Scientist: The target is a DUF424 domain-containing protein from Archaea.

Target sequence: MSWFFIKLHTSPNGVVLAVCDAELLGKTIEAEDGLKLEVSEKFYGGEKVDEEELIRLLSEASFSNLLGEKAVKIAIDNGFAHPNSVISFGGVPHLIIMHL

Starting minibinder: MKRKSVVLRFPKVKKPDVKARALALTLEQMGLDVESVEVDEDKREVRITFREEVENIEIEKYNSNGTASFRLKL

Colleague: Every structure and binding outcome here is predicted by a model, not measured.

Scientist: How does the binder fare with L25V/T67A?

Colleague: It scores below the start, which remains the parent sequence. Helix residue V25 still meets target V16 and adds N13. On the binder's strand, T67 hydrogen-bonds to the target's F80 backbone and rests against I97 and H99, whereas alanine only grazes them. That loss may matter, but the edits aren't separated.

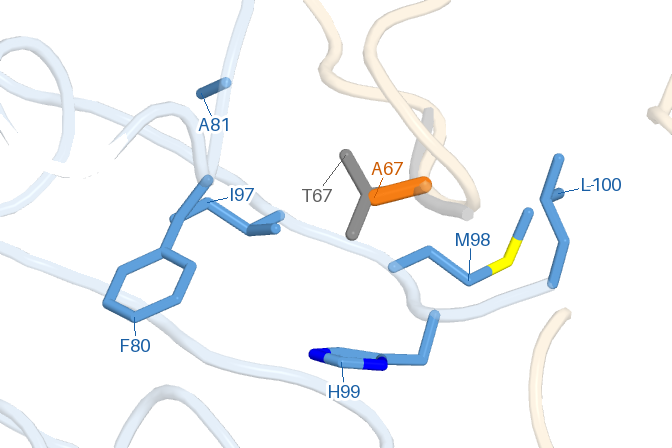
T67A beside target F80, I97 and H99, with the old side chain gray, the new one orange and target residues blue. These views use one predicted model apiece and draw its polar contacts as dashes; the discussion ignores those that don't recur across predictions.

Scientist: What about T26S, in the helix?

Colleague: It scores about level and isn't kept. Serine retains the contact with target I96 and adds a hydrogen bond to target N65, so threonine's methyl seems dispensable.

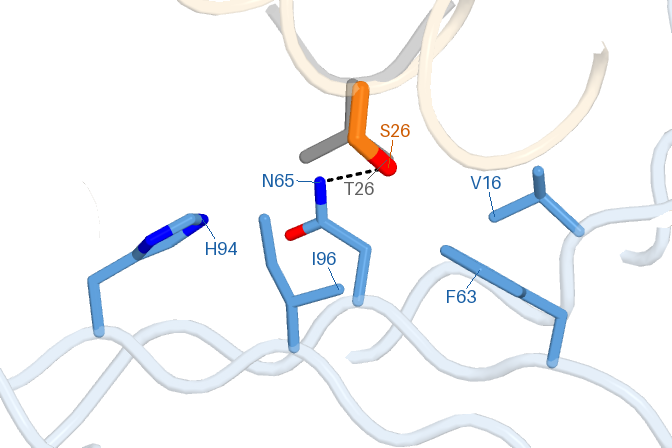
T26S with target F63, N65 and I96.

Scientist: And A22N/F70L?

Colleague: That pair scores far below the parent sequence. A22 sits against target F63; asparagine also reaches G14 and V16 and bonds to the V15 backbone. On the strand, L70 keeps target I96 but loses M98. Either edit could be responsible.

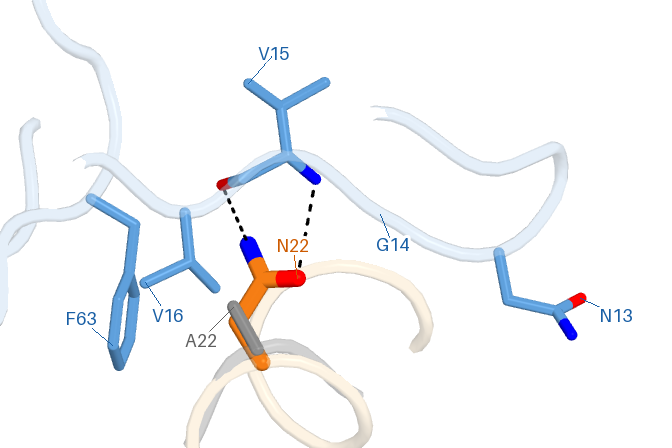
A22N among target G14, V15, V16 and F63.

Scientist: What does A68F do?

Colleague: It scores above the parent sequence and replaces it. Alanine offers only backbone pairing with target M98. Phenylalanine keeps that and lies against M98 and L100, so covering these hydrophobic side chains probably explains the gain.

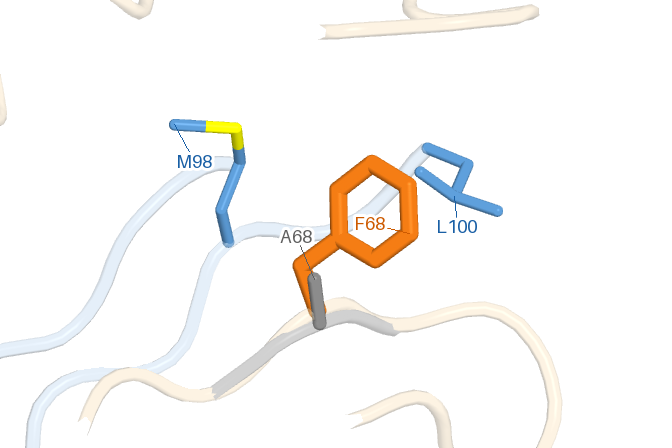
A68F beside target M98 and L100.

Scientist: How does A22N do alone?

Colleague: Far below the parent sequence, with no reliable placement on the target. I infer that the spot against target F63 suits a small, nonpolar side chain better than a larger amide.

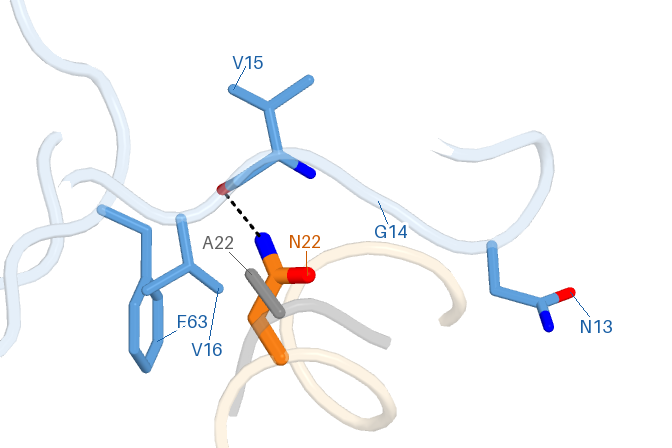
A22N near target V15, V16 and F63.

Scientist: What happens with R21F?

Colleague: The score falls far below the parent sequence. In that design, helix residue R21 has no consistent target partner, while phenylalanine touches target N13. The contacts don't readily explain the drop, though an exposed aromatic ring may suit this polar loop poorly.

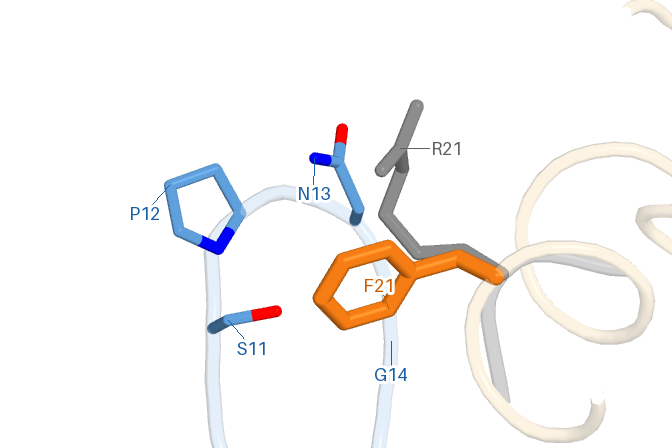
R21F by target P12, N13 and G14.

Scientist: And N65H/F70W?

Colleague: They score far below the parent sequence. Binder loop position 65 only brushes target G79 either way. Tryptophan keeps F70's contacts with target I96 and M98 and adds F63, but neighboring binder S69 loses target A81 and its bond to the H82 backbone. The larger ring may shift the strand, although histidine could contribute.

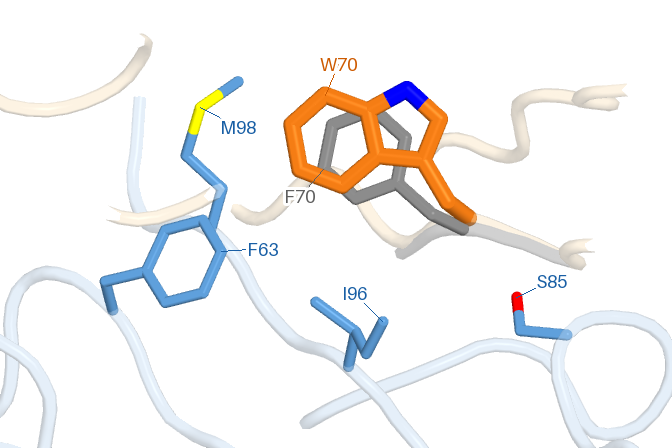
F70W among target F63, I96 and M98.

Scientist: Where does S69D/L72A land?

Colleague: Far below the parent sequence, and its binding position is uncertain. Binder S69 nestles against target A81 and hydrogen-bonds to S85 and the H82 backbone, while L72 only skims target I87. Burying a charge at 69 is a plausible cause, but shrinking the leucine could also hurt.

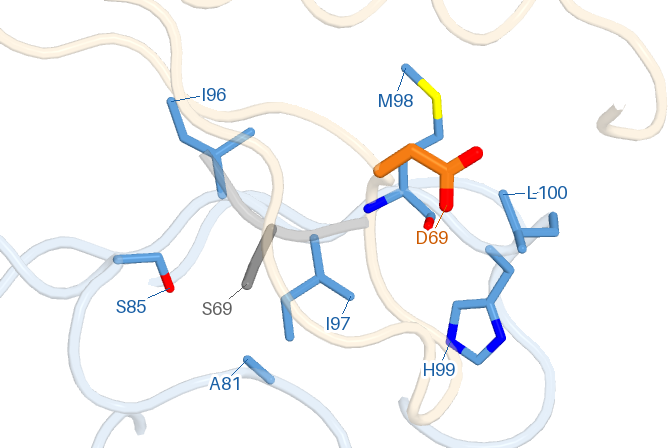
S69D, overlaid on the earlier design's pose, near target A81, S85 and I97.

Scientist: What about T67Y/F68V?

Colleague: This scores above the parent sequence and is carried forward. Tyrosine trades threonine's bond to the target F80 backbone for one to the S59 backbone, and lies against F80, I97 and H99. Valine preserves the contacts with target M98 and L100, which binder P11 now joins. Both fit this largely hydrophobic surface, and neither can take sole credit.

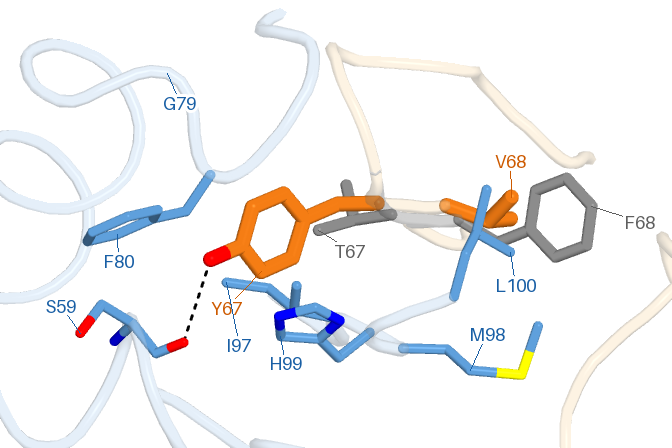
T67Y/F68V with target S59, F80, I97, M98, H99 and L100.

Scientist: And V18E/Y67S?

Colleague: Roughly a tie, so the parent sequence stays. In the helix, glutamate keeps target V15 but loses G14. Serine gives up tyrosine's contacts and bonds to the target F80 backbone, as threonine does. The ring therefore seems optional, unless glutamate compensates for its loss.

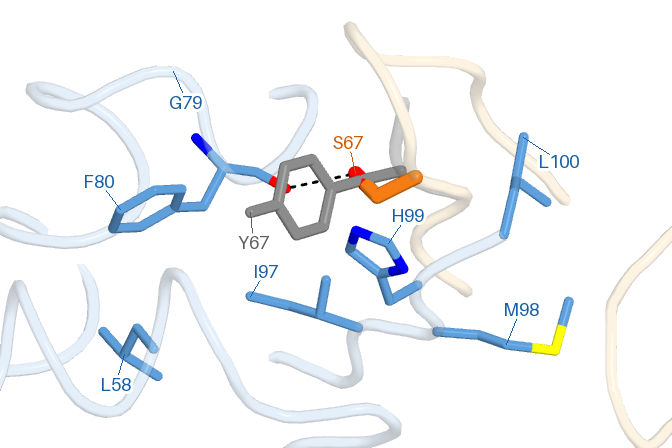
Y67S near target F80, I97 and H99.

Scientist: How does G66I/L74K fare?

Colleague: It scores far below the parent sequence, without a dependable docked arrangement. Binder G66, in the loop before the strand, pairs its backbone with target L100; terminal L74 hardly reaches target L35. Branched isoleucine may disfavor a shape glycine adopts easily, though lysine's part is unknown.

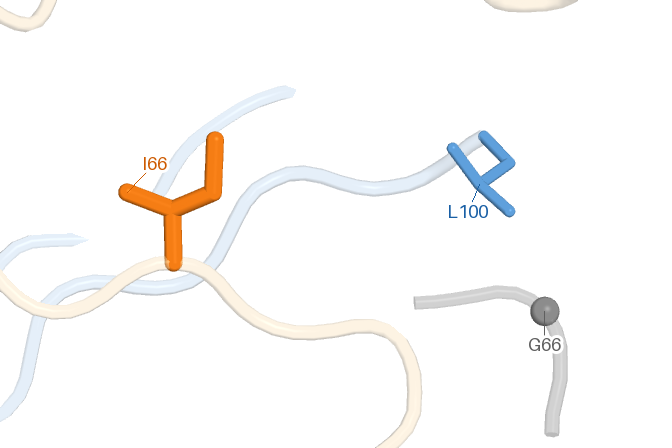
G66I, overlaid on the earlier design's pose, beside target L100.

Scientist: What does A22N do in the current parent sequence?

Colleague: It scores far below it. Asparagine keeps target F63, adds G14, V15 and V16, and bonds to the V15 backbone, while binder V18 loses G14. The extra contacts may reflect crowding, and the hydrogen bond may not repay the cost of burying an amide.

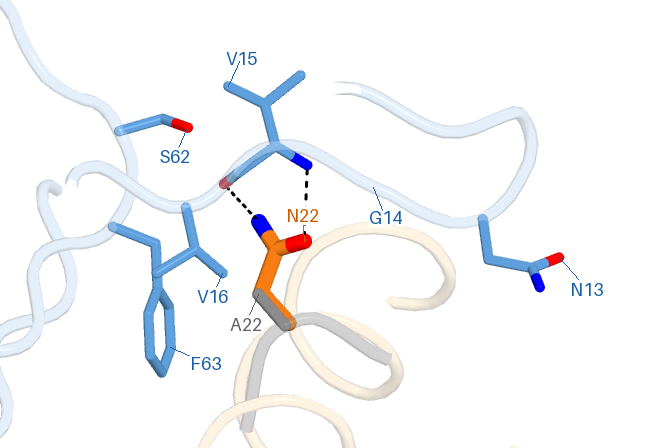
A22N with target G14, V15, V16 and F63.

Scientist: And A22M/R71I?

Colleague: Far below the parent sequence, with no trustworthy binding position. Methionine is nonpolar but may be too long for alanine's place against target F63. Isoleucine also cannot reproduce the side-chain hydrogen bonds from strand residue R71 to the target's N84 and V86 backbone. Either could explain it.

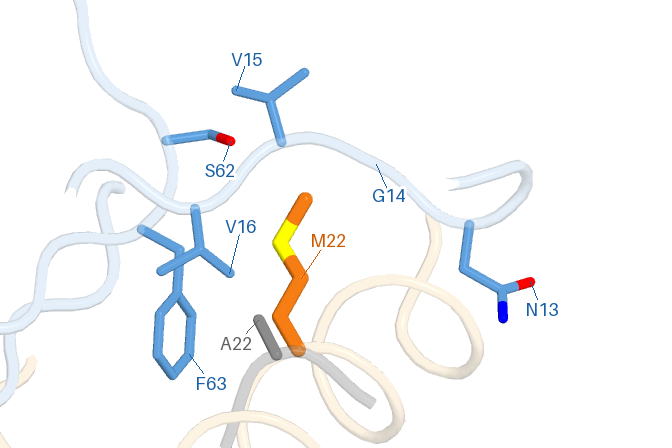
A22M near target V15, V16 and F63.

Scientist: What about R21K?

Colleague: The score is essentially unchanged, and arginine stays. Both residues touch target N13 here. Given the phenylalanine result, a flexible, positively charged side chain seems to suit this position.

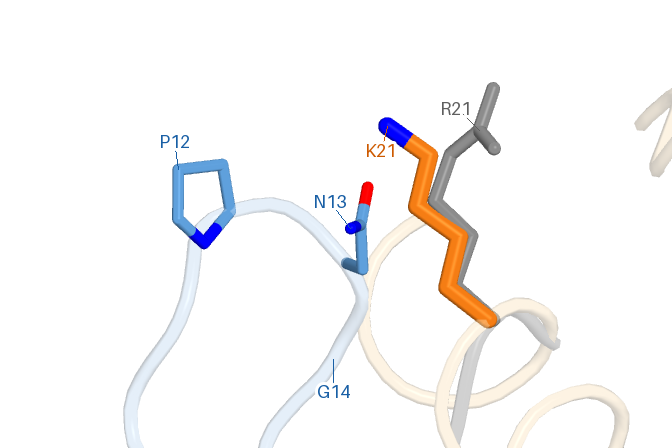
R21K by target P12, N13 and G14.

Scientist: How does F70L/L72V turn out?

Colleague: It scores above the parent sequence and takes its place. L70 keeps the backbone pairing and side-chain contact with target I96, giving up F63 and M98. V72 meets I96, where leucine only skimmed I87. Binder K19 also gains target S62, and T26 bonds to target N65. Smaller strand residues may let the helix settle better, though their shares are unresolved. This also suggests asparagine drives the drop in A22N/F70L.

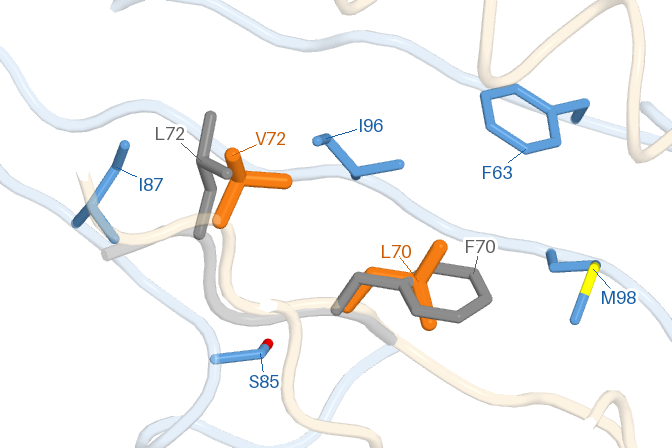
F70L/L72V with target F63, I87, I96 and M98.

Scientist: And V18D/A22N?

Colleague: That scores far below the new parent sequence. Aspartate touches target N13 and G14 instead of G14 and V15, and asparagine adds V16 to its F63 contact. A22N alone produces similar drops, so aspartate's effect is unclear.

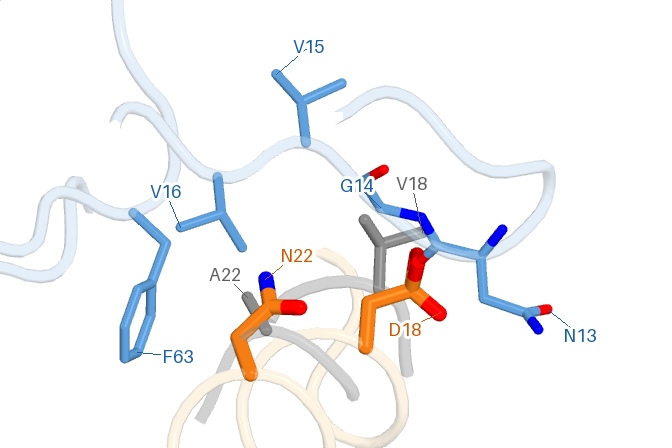
V18D/A22N among target N13, G14, V15, V16 and F63.

Scientist: What happens with V13L/Q29N?

Colleague: The pair scores below the parent sequence. Loop residue 13 moves from target L100 to M98, and binder P11 loses both. Helix residue Q29 lies against target F43 and Y44 and hydrogen-bonds to Y44 and N65; asparagine keeps only F43.

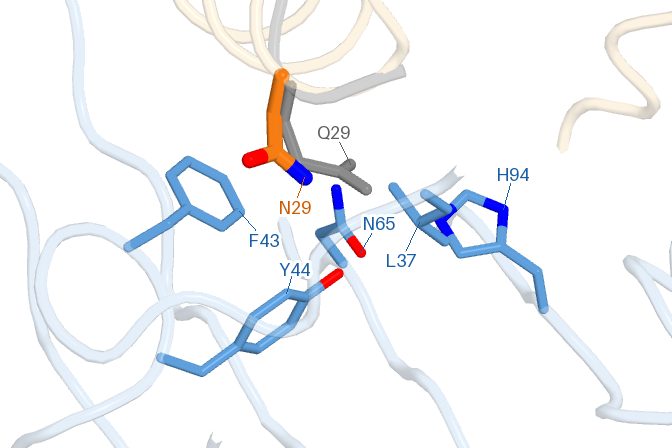
Q29N near target F43, Y44 and N65.

Scientist: And Q29N by itself?

Colleague: It also scores below the parent sequence. Asparagine touches target F43 and bonds to Y44, but both it and binder T26 lose their bonds to target N65. Being a carbon shorter, it probably cannot bridge Y44 and N65.

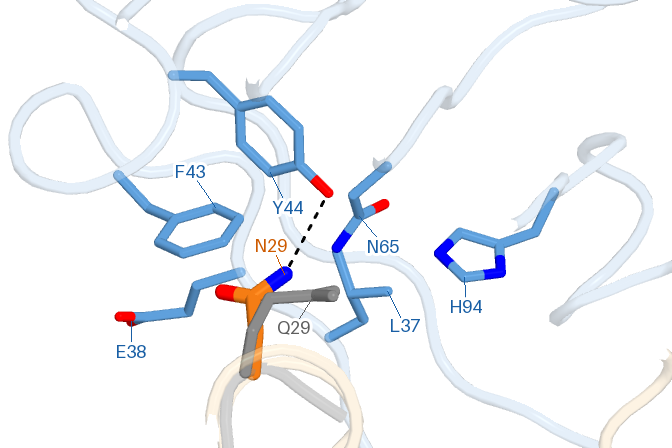
Q29N with target F43, Y44 and N65.

Scientist: Which design is best overall?

Colleague: The one carrying T67Y/A68V/F70L/L72V. It scores far above the start, with a confidently predicted interface.

Final sequence: MKRKSVVLRFPKVKKPDVKARALALTLEQMGLDVESVEVDEDKREVRITFREEVENIEIEKYNSNGYVSLRVKL

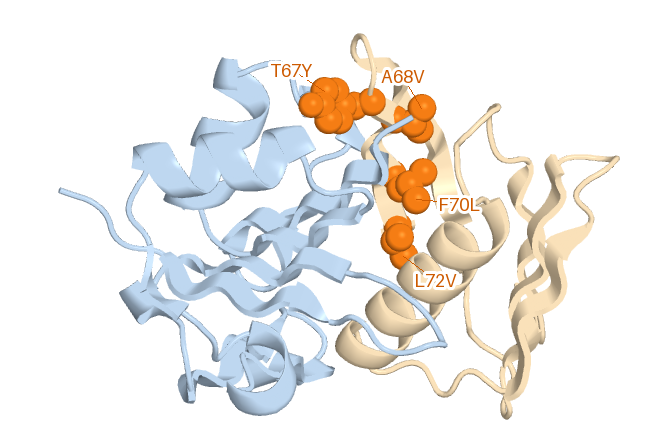
The final complex, with the target pale blue, the binder pale orange and side chains that differ from the start as orange spheres.

Scientist: So what does this target want from a binder?

Colleague: The predictions favor a strand and a helix working together. Binder positions 66, 68 and 70 pair their backbones with target L100, M98 and I96. Position 68 favors a hydrophobic side chain larger than alanine, and leucine at 70 with valine at 72 suits target I96. At 67, tyrosine, threonine or serine can each bond to the target backbone. G66, S69 and R71 look worth keeping, though each is only changed alongside another edit.

On the binder's helix, the predictions favor alanine at 22 against target F63, a small hydroxyl-bearing residue at 26, and glutamine at 29 to reach target Y44 and N65. Position 21 accepts arginine or lysine.

They disfavor asparagine at 22 or 29 and phenylalanine at 21. Less certainly, they argue against methionine at 22, a charge at 69 and tryptophan at 70. Added contacts alone are a poor guide to predicted binding here, and side chains sized to their space appear to matter more.